# A minibinder against a bacterial rubredoxin-like domain-containing protein

The surface covered by the binder lay across the short N-terminal strands of a bacterial rubredoxin-like domain-containing protein, and took in the nearby loops and one side of a helix. The binder was a 64-residue minibinder built from strands and helices.

Target sequence: MRLFRCQICGDPYLGSEPPSFCPFCGAPQRYMVPGEDYVDRNTVPNLSAKSRENLEKALDLEVRNASFYYCAANCAPDPLSQAMFKALARTEAEHASLICKILKVPKPEIKPDEKACLKDPKANFAAAHGREEKAVAFYSQAAKEATEDRVKEVFSALTEVETYHIALSETRK

Starting binder sequence: MEVEMEVEDNRLWITLRKDGFEIEFMVERSVAEEIAKLKEFRAFLKELDEDDRERVLELLGISL

In silico complex, binder last:
Amino acid sequence: MRLFRCQICGDPYLGSEPPSFCPFCGAPQRYMVPGEDYVDRNTVPNLSAKSRENLEKALDLEVRNASFYYCAANCAPDPLSQAMFKALARTEAEHASLICKILKVPKPEIKPDEKACLKDPKANFAAAHGREEKAVAFYSQAAKEATEDRVKEVFSALTEVETYHIALSETRK
Amino acid sequence: MEVEMEVEDNRLWITLRKDGFEIEFMVERSVAEEIAKLKEFRAFLKELDEDDRERVLELLGISL
């Protein structure tokens, strides 16, 4: 019986074994470490102007995607789509929280964006697919541009997470 | 401090918000009695007010 912490988002899981992926941010299991092995790396010395710019863009991206997913969850008529969009929304909101920890700013309030989503779940999964493709492209490039080990680690992990979101939306659109 | 709690199958999800920052905890419910022995979990419970603490214990089905 152990405390595990996600090396990406920092949030704790109390359970019998490390989960298959971080239940908060979706990071792969390799990031779920015993609590005693967790190291908070979110205070990045000499954060470059490029990485600060990319973190600010990432925050905006995650807030907009979370707002889209909350709206999609509210509009979905069936329980499965409601649950899937809510889970995706919570994951994107957790990514926003992580980015705020690095930037040292408060997390913005995230509300459903009633103008961003559609009524039909398949249409929203198709829109999600496009959003996730853009997120993968952004995070992959931002990871290459990062000179700081922590920023590169975070953007690389989020690239993997958003790639999984593409696969999920592909099966549902 | 704002506290939200949600049960999803075998997991209790707890969200704490303070001064614009958010911390989340997840607790595996089926092993709640063993989790209740953990120093880290007891330290977490001490940060909660009485009503929130009782609700966590109720949702886990344990008493301390």

Each trial made one mutation in the current lead, meaning the best design up to that point. All the structures were predicted by computer, and the outcomes were computed from their interfaces rather than measured.

## The binder's first helix and sheet

Once I35T was made in the binder's first helix, the predicted interaction with the target was undermined. Neither the starting design nor this variant could be placed on the target with confidence, so contacts could not explain the cost of the smaller, more polar side chain. The starting design remained the current lead.

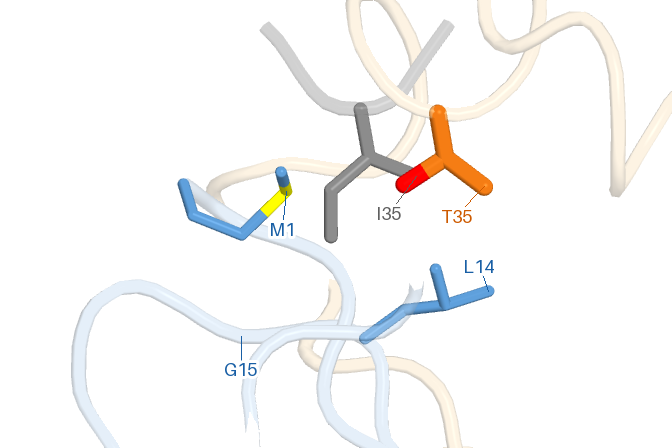
I35T is shown near target Met1, Leu14 and Gly15, with the old side chain gray, the new one orange and the target's residues blue. Throughout, dashed lines are the polar contacts of just the one model drawn; only those that persist from model to model count as bonds in the text.

The V27L variant, altered in the third strand, looked like neither a better nor a worse binder than the current lead in the prediction. Leucine added a carbon and moved the branch point away from the backbone, but the binder's placement stayed uncertain, and valine was retained.

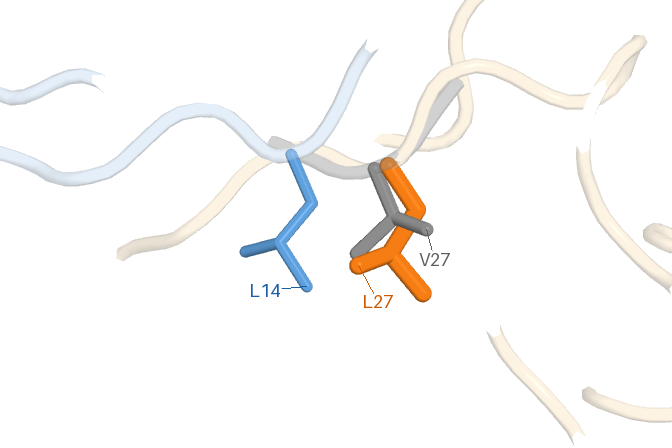
V27L is shown beside target Leu14.

With K18E in place in the second strand, predicted binding was weaker than for the current lead. There was no reliable arrangement of the complex before or after this charge reversal, so I could not trace the loss to any contact. Lysine stayed.

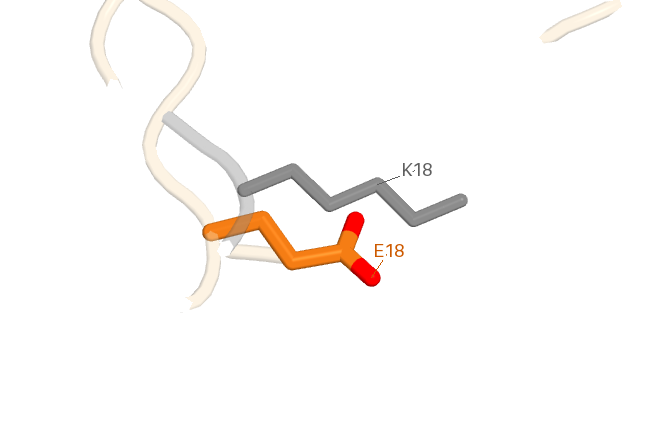
K18E is shown with no target residue close enough to be drawn.

The next trial, I23T in the third strand, was a computed improvement on the current lead and was carried forward. The binder now had a well-defined position on the target, although its Thr23 made no persistent contact there. The benefit may have been indirect, with a smaller, more polar side chain letting the strand settle against the target.

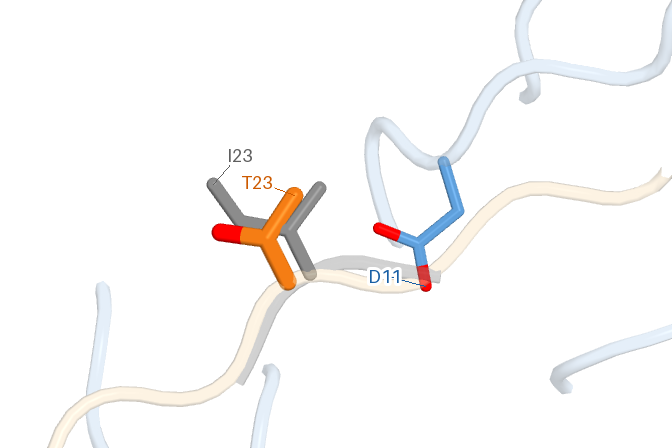
I23T is shown near target Asp11.

## Around the target's strand edge and Phe24

Swapping in E24Y left the binder predicted to bind much like the current lead. Binder Glu24, in the third strand, had rested on target Phe24, close to the like charges of target Asp11 and Glu94. Tyrosine lay against all three and hydrogen-bonded to Asp11 through its backbone, while binder Glu40 and Phe41 picked up target Leu3 and Leu14, respectively. These seemingly favorable changes brought no clear gain, and the mutation was left behind.

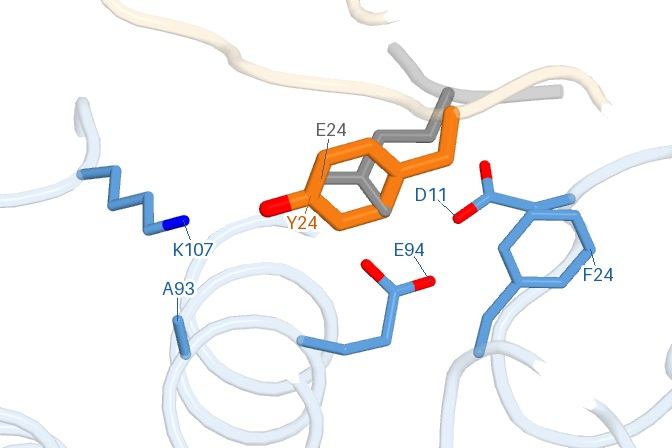
E24Y is shown among target Asp11, Phe24, Ala93, Glu94 and Lys107.

Once I35M was made, the modelled interaction was severely undermined. Binder Ile35 had reached from the first helix to target Leu14, and with methionine the complex was no longer well defined. Since threonine had also fared worse in the starting design, the position probably needed a side chain both compact and fully hydrophobic. Isoleucine was kept.

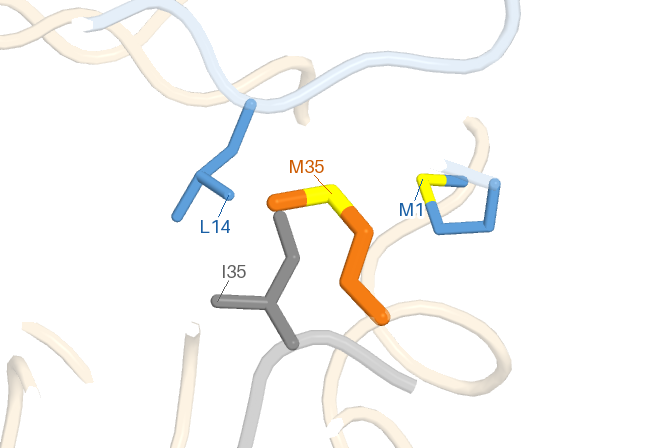
I35M is shown with target Met1 and Leu14.

The W13I variant looked like a far better binder than the current lead in the prediction, and it took over. Binder Trp13, in the second strand, had lain against target Phe24 and Arg90, whereas isoleucine only grazed Arg90. Binder Val31 lost its contact with target Gly15, but binder Phe21 now met target Lys101 and Lys104, and the backbone of binder Glu22 hydrogen-bonded to that same Lys101. I suspect the bulky indole had kept the start of the third strand away from the target helix.

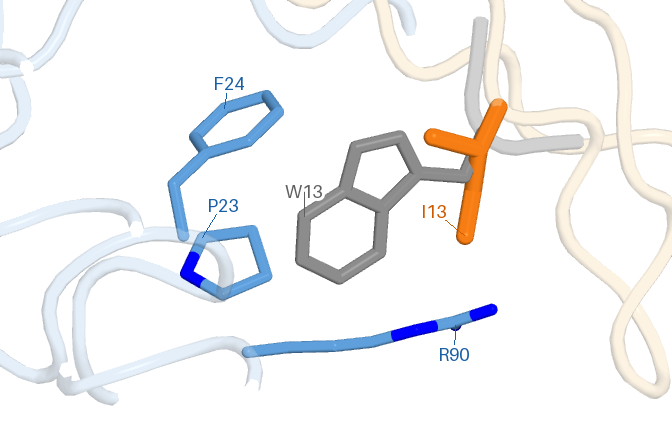
W13I is shown facing target Pro23, Phe24 and Arg90.

## From the target's N-terminus to Arg90

With L38F in place, computed binding was much weaker than for the current lead. Binder Leu38, in the loop after the first helix, had nestled against target Met1 and Arg2. The variant had no dependable placement, perhaps because a broad, rigid ring could not fit where leucine had, and it was dropped.

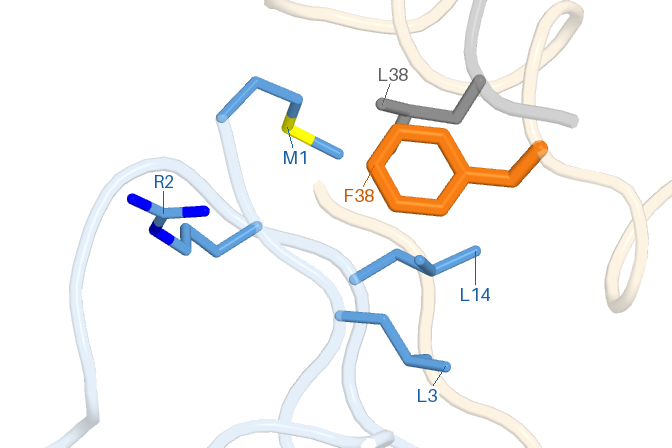
L38F is shown with target Met1, Arg2, Leu3 and Leu14.

The E28N trial gave a large predicted regression from the current lead. At the end of the third strand, binder Glu28 had hydrogen-bonded to target Tyr13 and Ser16, including the serine's backbone, while pairing its own backbone with target Leu14 and lying over Gly15. Asparagine, shorter and uncharged, probably could not sustain that network. The docking became uncertain, and glutamate was retained.

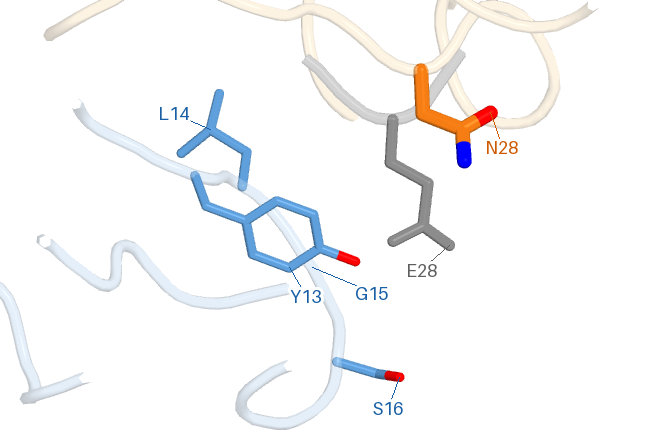
E28N is shown alongside target Tyr13, Leu14, Gly15 and Ser16.

Swapping in E6D produced a binder expected to be much weaker. Binder Glu6, in the first strand, had formed salt bridges with target Lys86 and Arg90. Aspartate preserved the charge, yet the binder could no longer be positioned reliably, which suggested that the reach of glutamate's extra methylene mattered. The current lead stood.

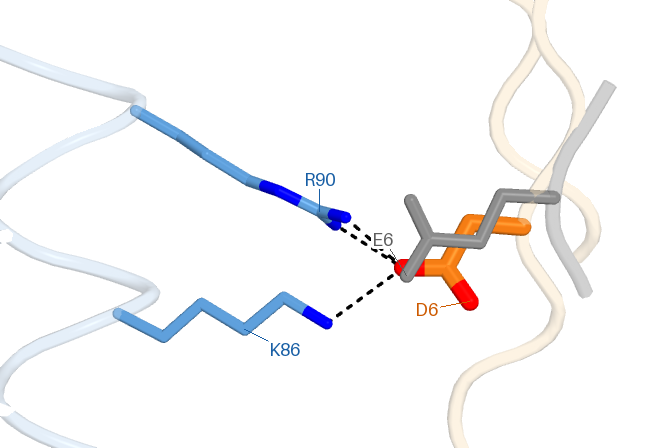
E6D is shown opposite target Lys86 and Arg90.

## Along the binder's third strand

Once V27I was made, the predicted interaction was strengthened, and this variant became the current lead. Binder Val27 had only brushed target Leu14, while isoleucine packed against it. The added carbon probably closed a gap while keeping the β-branching that suits a strand. Leucine had made no difference here, but it was tried in a design with no settled placement, so the comparison did not isolate side-chain shape.

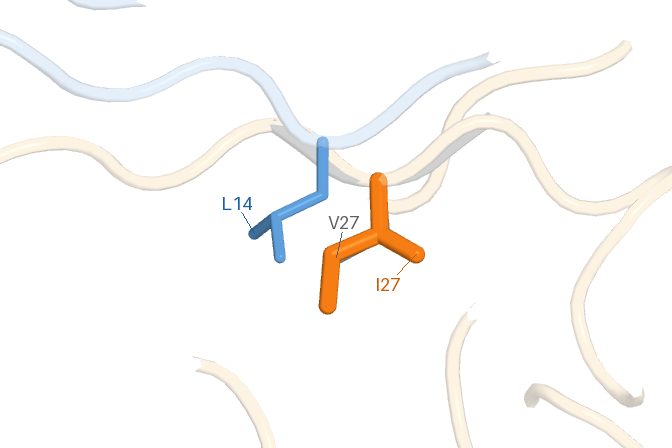
V27I is shown beside target Leu14.

The E24K variant looked like a worse binder than the current lead in the model and was set aside. Lysine kept the backbone hydrogen bond to target Asp11 and the contact with target Phe24, and it removed an acid from an acidic neighborhood. However, binder Glu22 left target Lys107 and came near the like charge of target Glu94, which may explain the loss. As with tyrosine, relieving the apparent repulsion at binder position 24 did not pay.

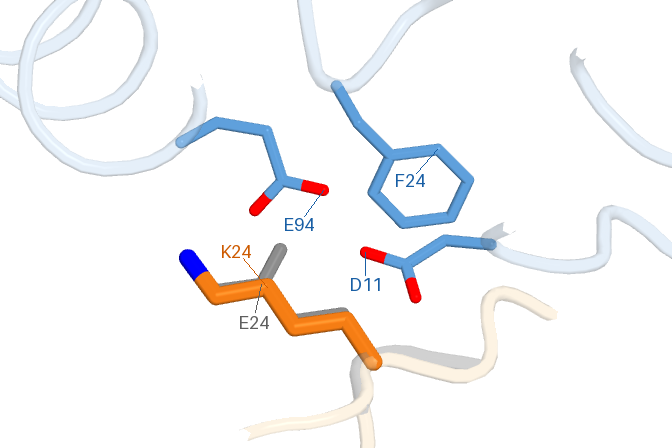
E24K is shown with target Asp11, Phe24 and Glu94.

With F21E in place, predicted binding was far weaker than for the current lead, so phenylalanine stayed. The ring of binder Phe21 had covered target Lys101, Lys104 and Val105, but glutamate found no lasting partner. Binder Glu22 also lost its hold on target Lys101 and Lys107, and binder Leu38 left target Met1. The lysines might seem to invite an acid, but here they apparently offered their aliphatic stems as a hydrophobic surface.

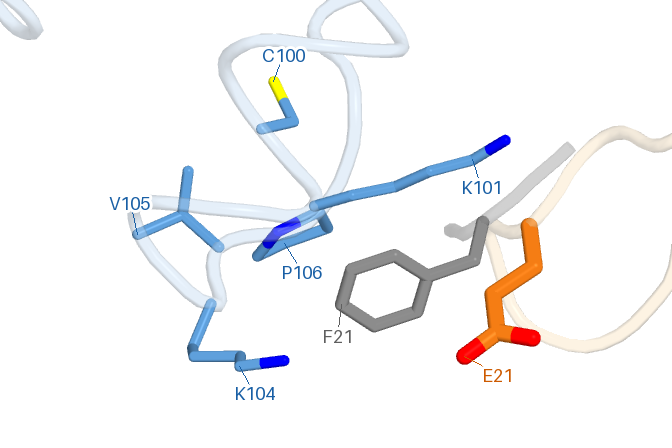
F21E is shown near target Cys100, Lys101, Lys104, Val105 and Pro106.

## Target Met1 and the Pro23–Phe24 loop

The E34L trial was a steep computed regression from the current lead and was not kept. Binder Glu34, in the first helix, had leaned on target Met1, and the leucine variant lacked a trustworthy position on the target. Leucine would ordinarily suit a methionine neighbor, so that contact did not explain the result.

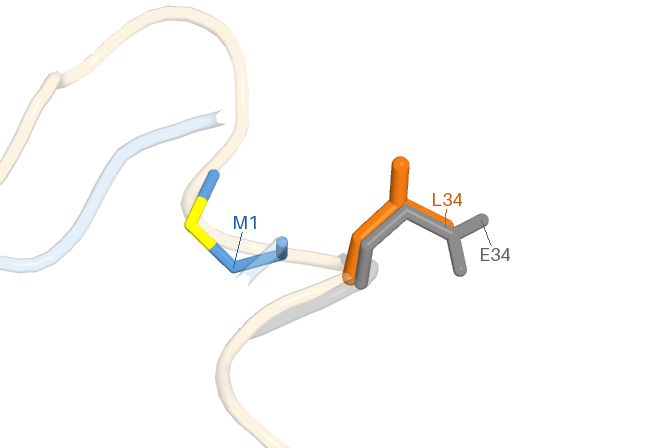
E34L is shown next to target Met1.

After M26Y was swapped in, the design ended up a much weaker binder in the prediction. Binder Met26, in the third strand, had paired its backbone with target Pro12 and Leu14 and tucked its side chain among target Tyr13, Pro23 and Phe24. With tyrosine the docking became doubtful. A flexible methionine could presumably follow the contours of those rings, whereas a rigid aromatic may have pried the strands apart. Methionine remained.

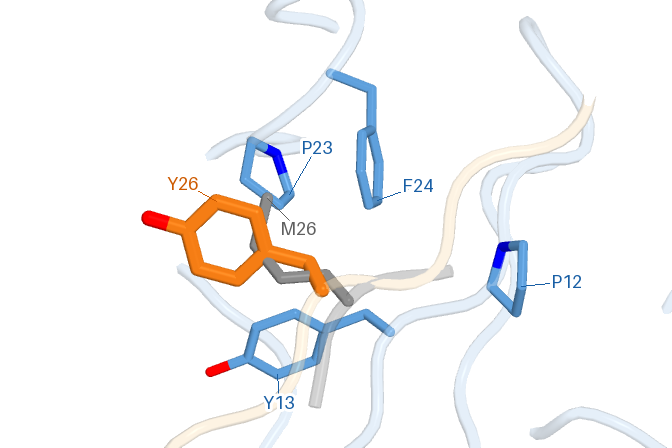
M26Y is shown among target Pro12, Tyr13, Pro23 and Phe24.

Once I13W restored the original residue, the modelled interaction was sharply undermined. Binder Ile13 had no consistent target contact by this stage. Tryptophan again met target Phe24 and Arg90, binder Arg11 gained target Tyr13, and binder Phe21 gained target Pro106. Yet Phe21 lost target Lys101 and Lys104, and binder Glu22 lost its backbone hydrogen bond to Lys101. This mirrored the earlier trial, supporting the idea that bulk here displaced more valuable contacts. Isoleucine stayed.

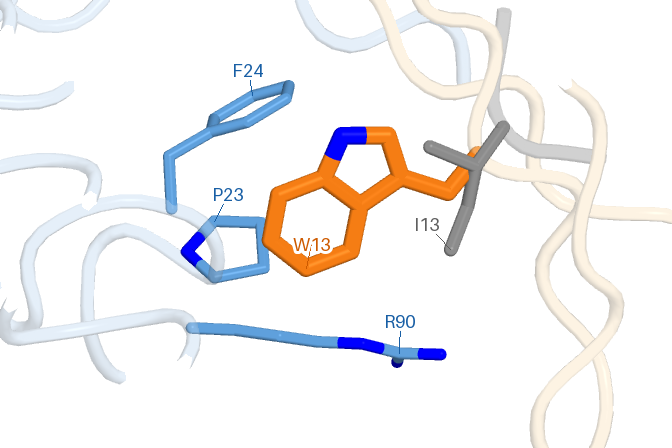
I13W is shown facing target Pro23, Phe24 and Arg90.

## Between target Pro12 and the helix

The F25V variant looked like a better binder than the current lead in the prediction and replaced it. Both side chains at this third-strand position rested on target Pro12, and the only contact to change was that of binder Ile35 with target Met1, which was lost. The contacts thus did not account for the gain, although valine's smaller size and preference for strands may have helped.

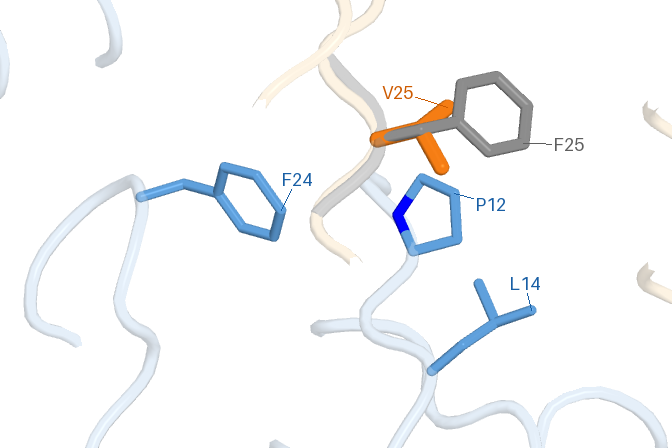
F25V is shown with target Pro12, Leu14 and Phe24.

With E8M in place in the first strand, computed binding was about the same as for the current lead. Binder Glu8 had formed a salt bridge with target Arg90, which methionine scarcely reached. Binder Glu24 took up a salt bridge with that arginine, and binder Ile35 regained target Met1, possibly making up the difference. The mutation was not adopted.

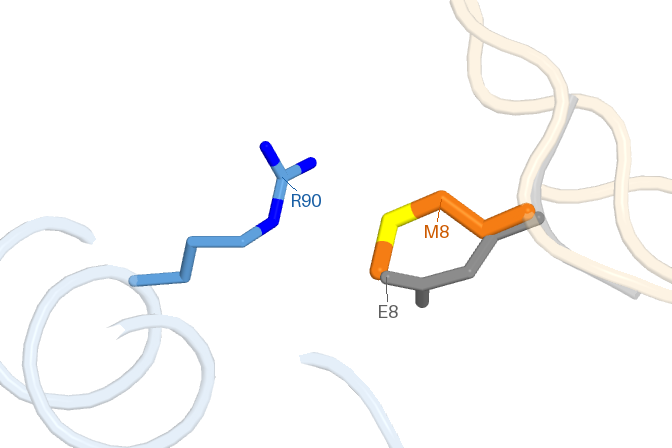
E8M is shown opposite target Arg90.

The T23E trial gave a large predicted regression from the current lead, and threonine was kept. Binder Thr23 had skimmed target Asp11, Pro12 and Lys101, while glutamate kept only a glancing contact with Asp11. Binder Ile35 regained target Met1, but binder Phe21 and Glu22 both lost target Lys101, and Glu22 also lost target Lys107. A longer, acidic side chain beside Asp11 may have pushed this end of the strand away. With isoleucine also poorer, the position seemed to prefer a small, neutral, polar residue.

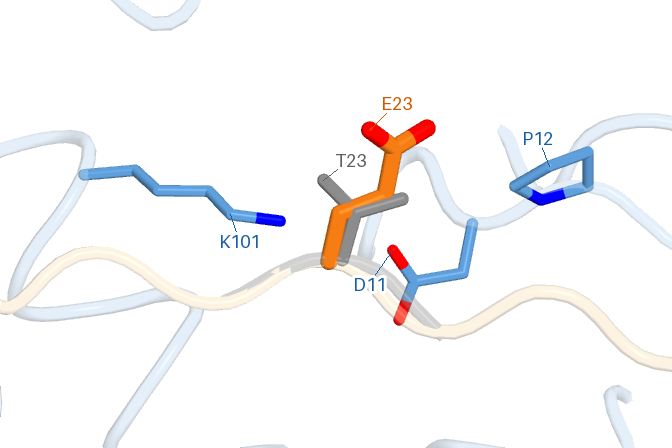
T23E is shown near target Asp11, Pro12 and Lys101.

## The interface as a whole

The best design overall carried W13I, I23T, F25V and V27I. It was predicted to bind far better than the starting design, and its interface was modelled with confidence.

Final binder sequence: MEVEMEVEDNRLIITLRKDGFETEVMIERSVAEEIAKLKEFRAFLKELDEDDRERVLELLGISL

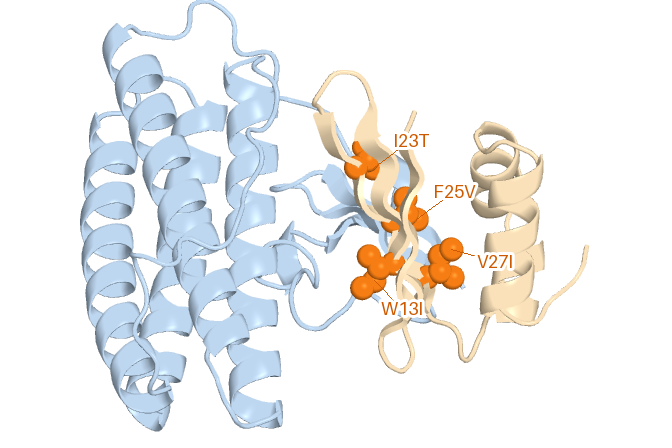
The whole final complex is shown with the target pale blue, the binder pale orange and the side chains that differ from the start as orange spheres.

The predictions favored a binder that paired its third strand with the target's strand edge, through backbone hydrogen bonds from binder Met26 and Glu28. Along that binder strand, they preferred a flexible methionine at 26, a long hydrogen-bonding glutamate at 28, and β-branched hydrophobic residues at 25 and 27, with valine on target Pro12 and isoleucine on target Leu14.

Toward the target helix, they favored the binder's aromatic Phe21 against target Lys101, Lys104 and Val105, with the backbone of binder Glu22 bonded to Lys101. That arrangement went with modest side chains, isoleucine at binder position 13 and threonine at 23, which hardly met the target themselves. Binder Glu6 appeared to need its full length to engage target Arg90, whereas binder Glu8 tolerated methionine and binder Glu24 tolerated tyrosine. Near the target's N-terminus and Leu14, binder Glu34, Ile35 and Leu38 outperformed each replacement tried.

In the binder, the predictions argued against large rings at 13, 25, 26 and 38, glutamate at 21 or 23, shorter side chains at 6 or 28, lysine at 24, leucine at 34, and threonine or methionine at 35. On this surface they favored side chains sized to preserve both the strand pairing and the contacts around target Lys101, even where a bulkier residue would have touched more of the target.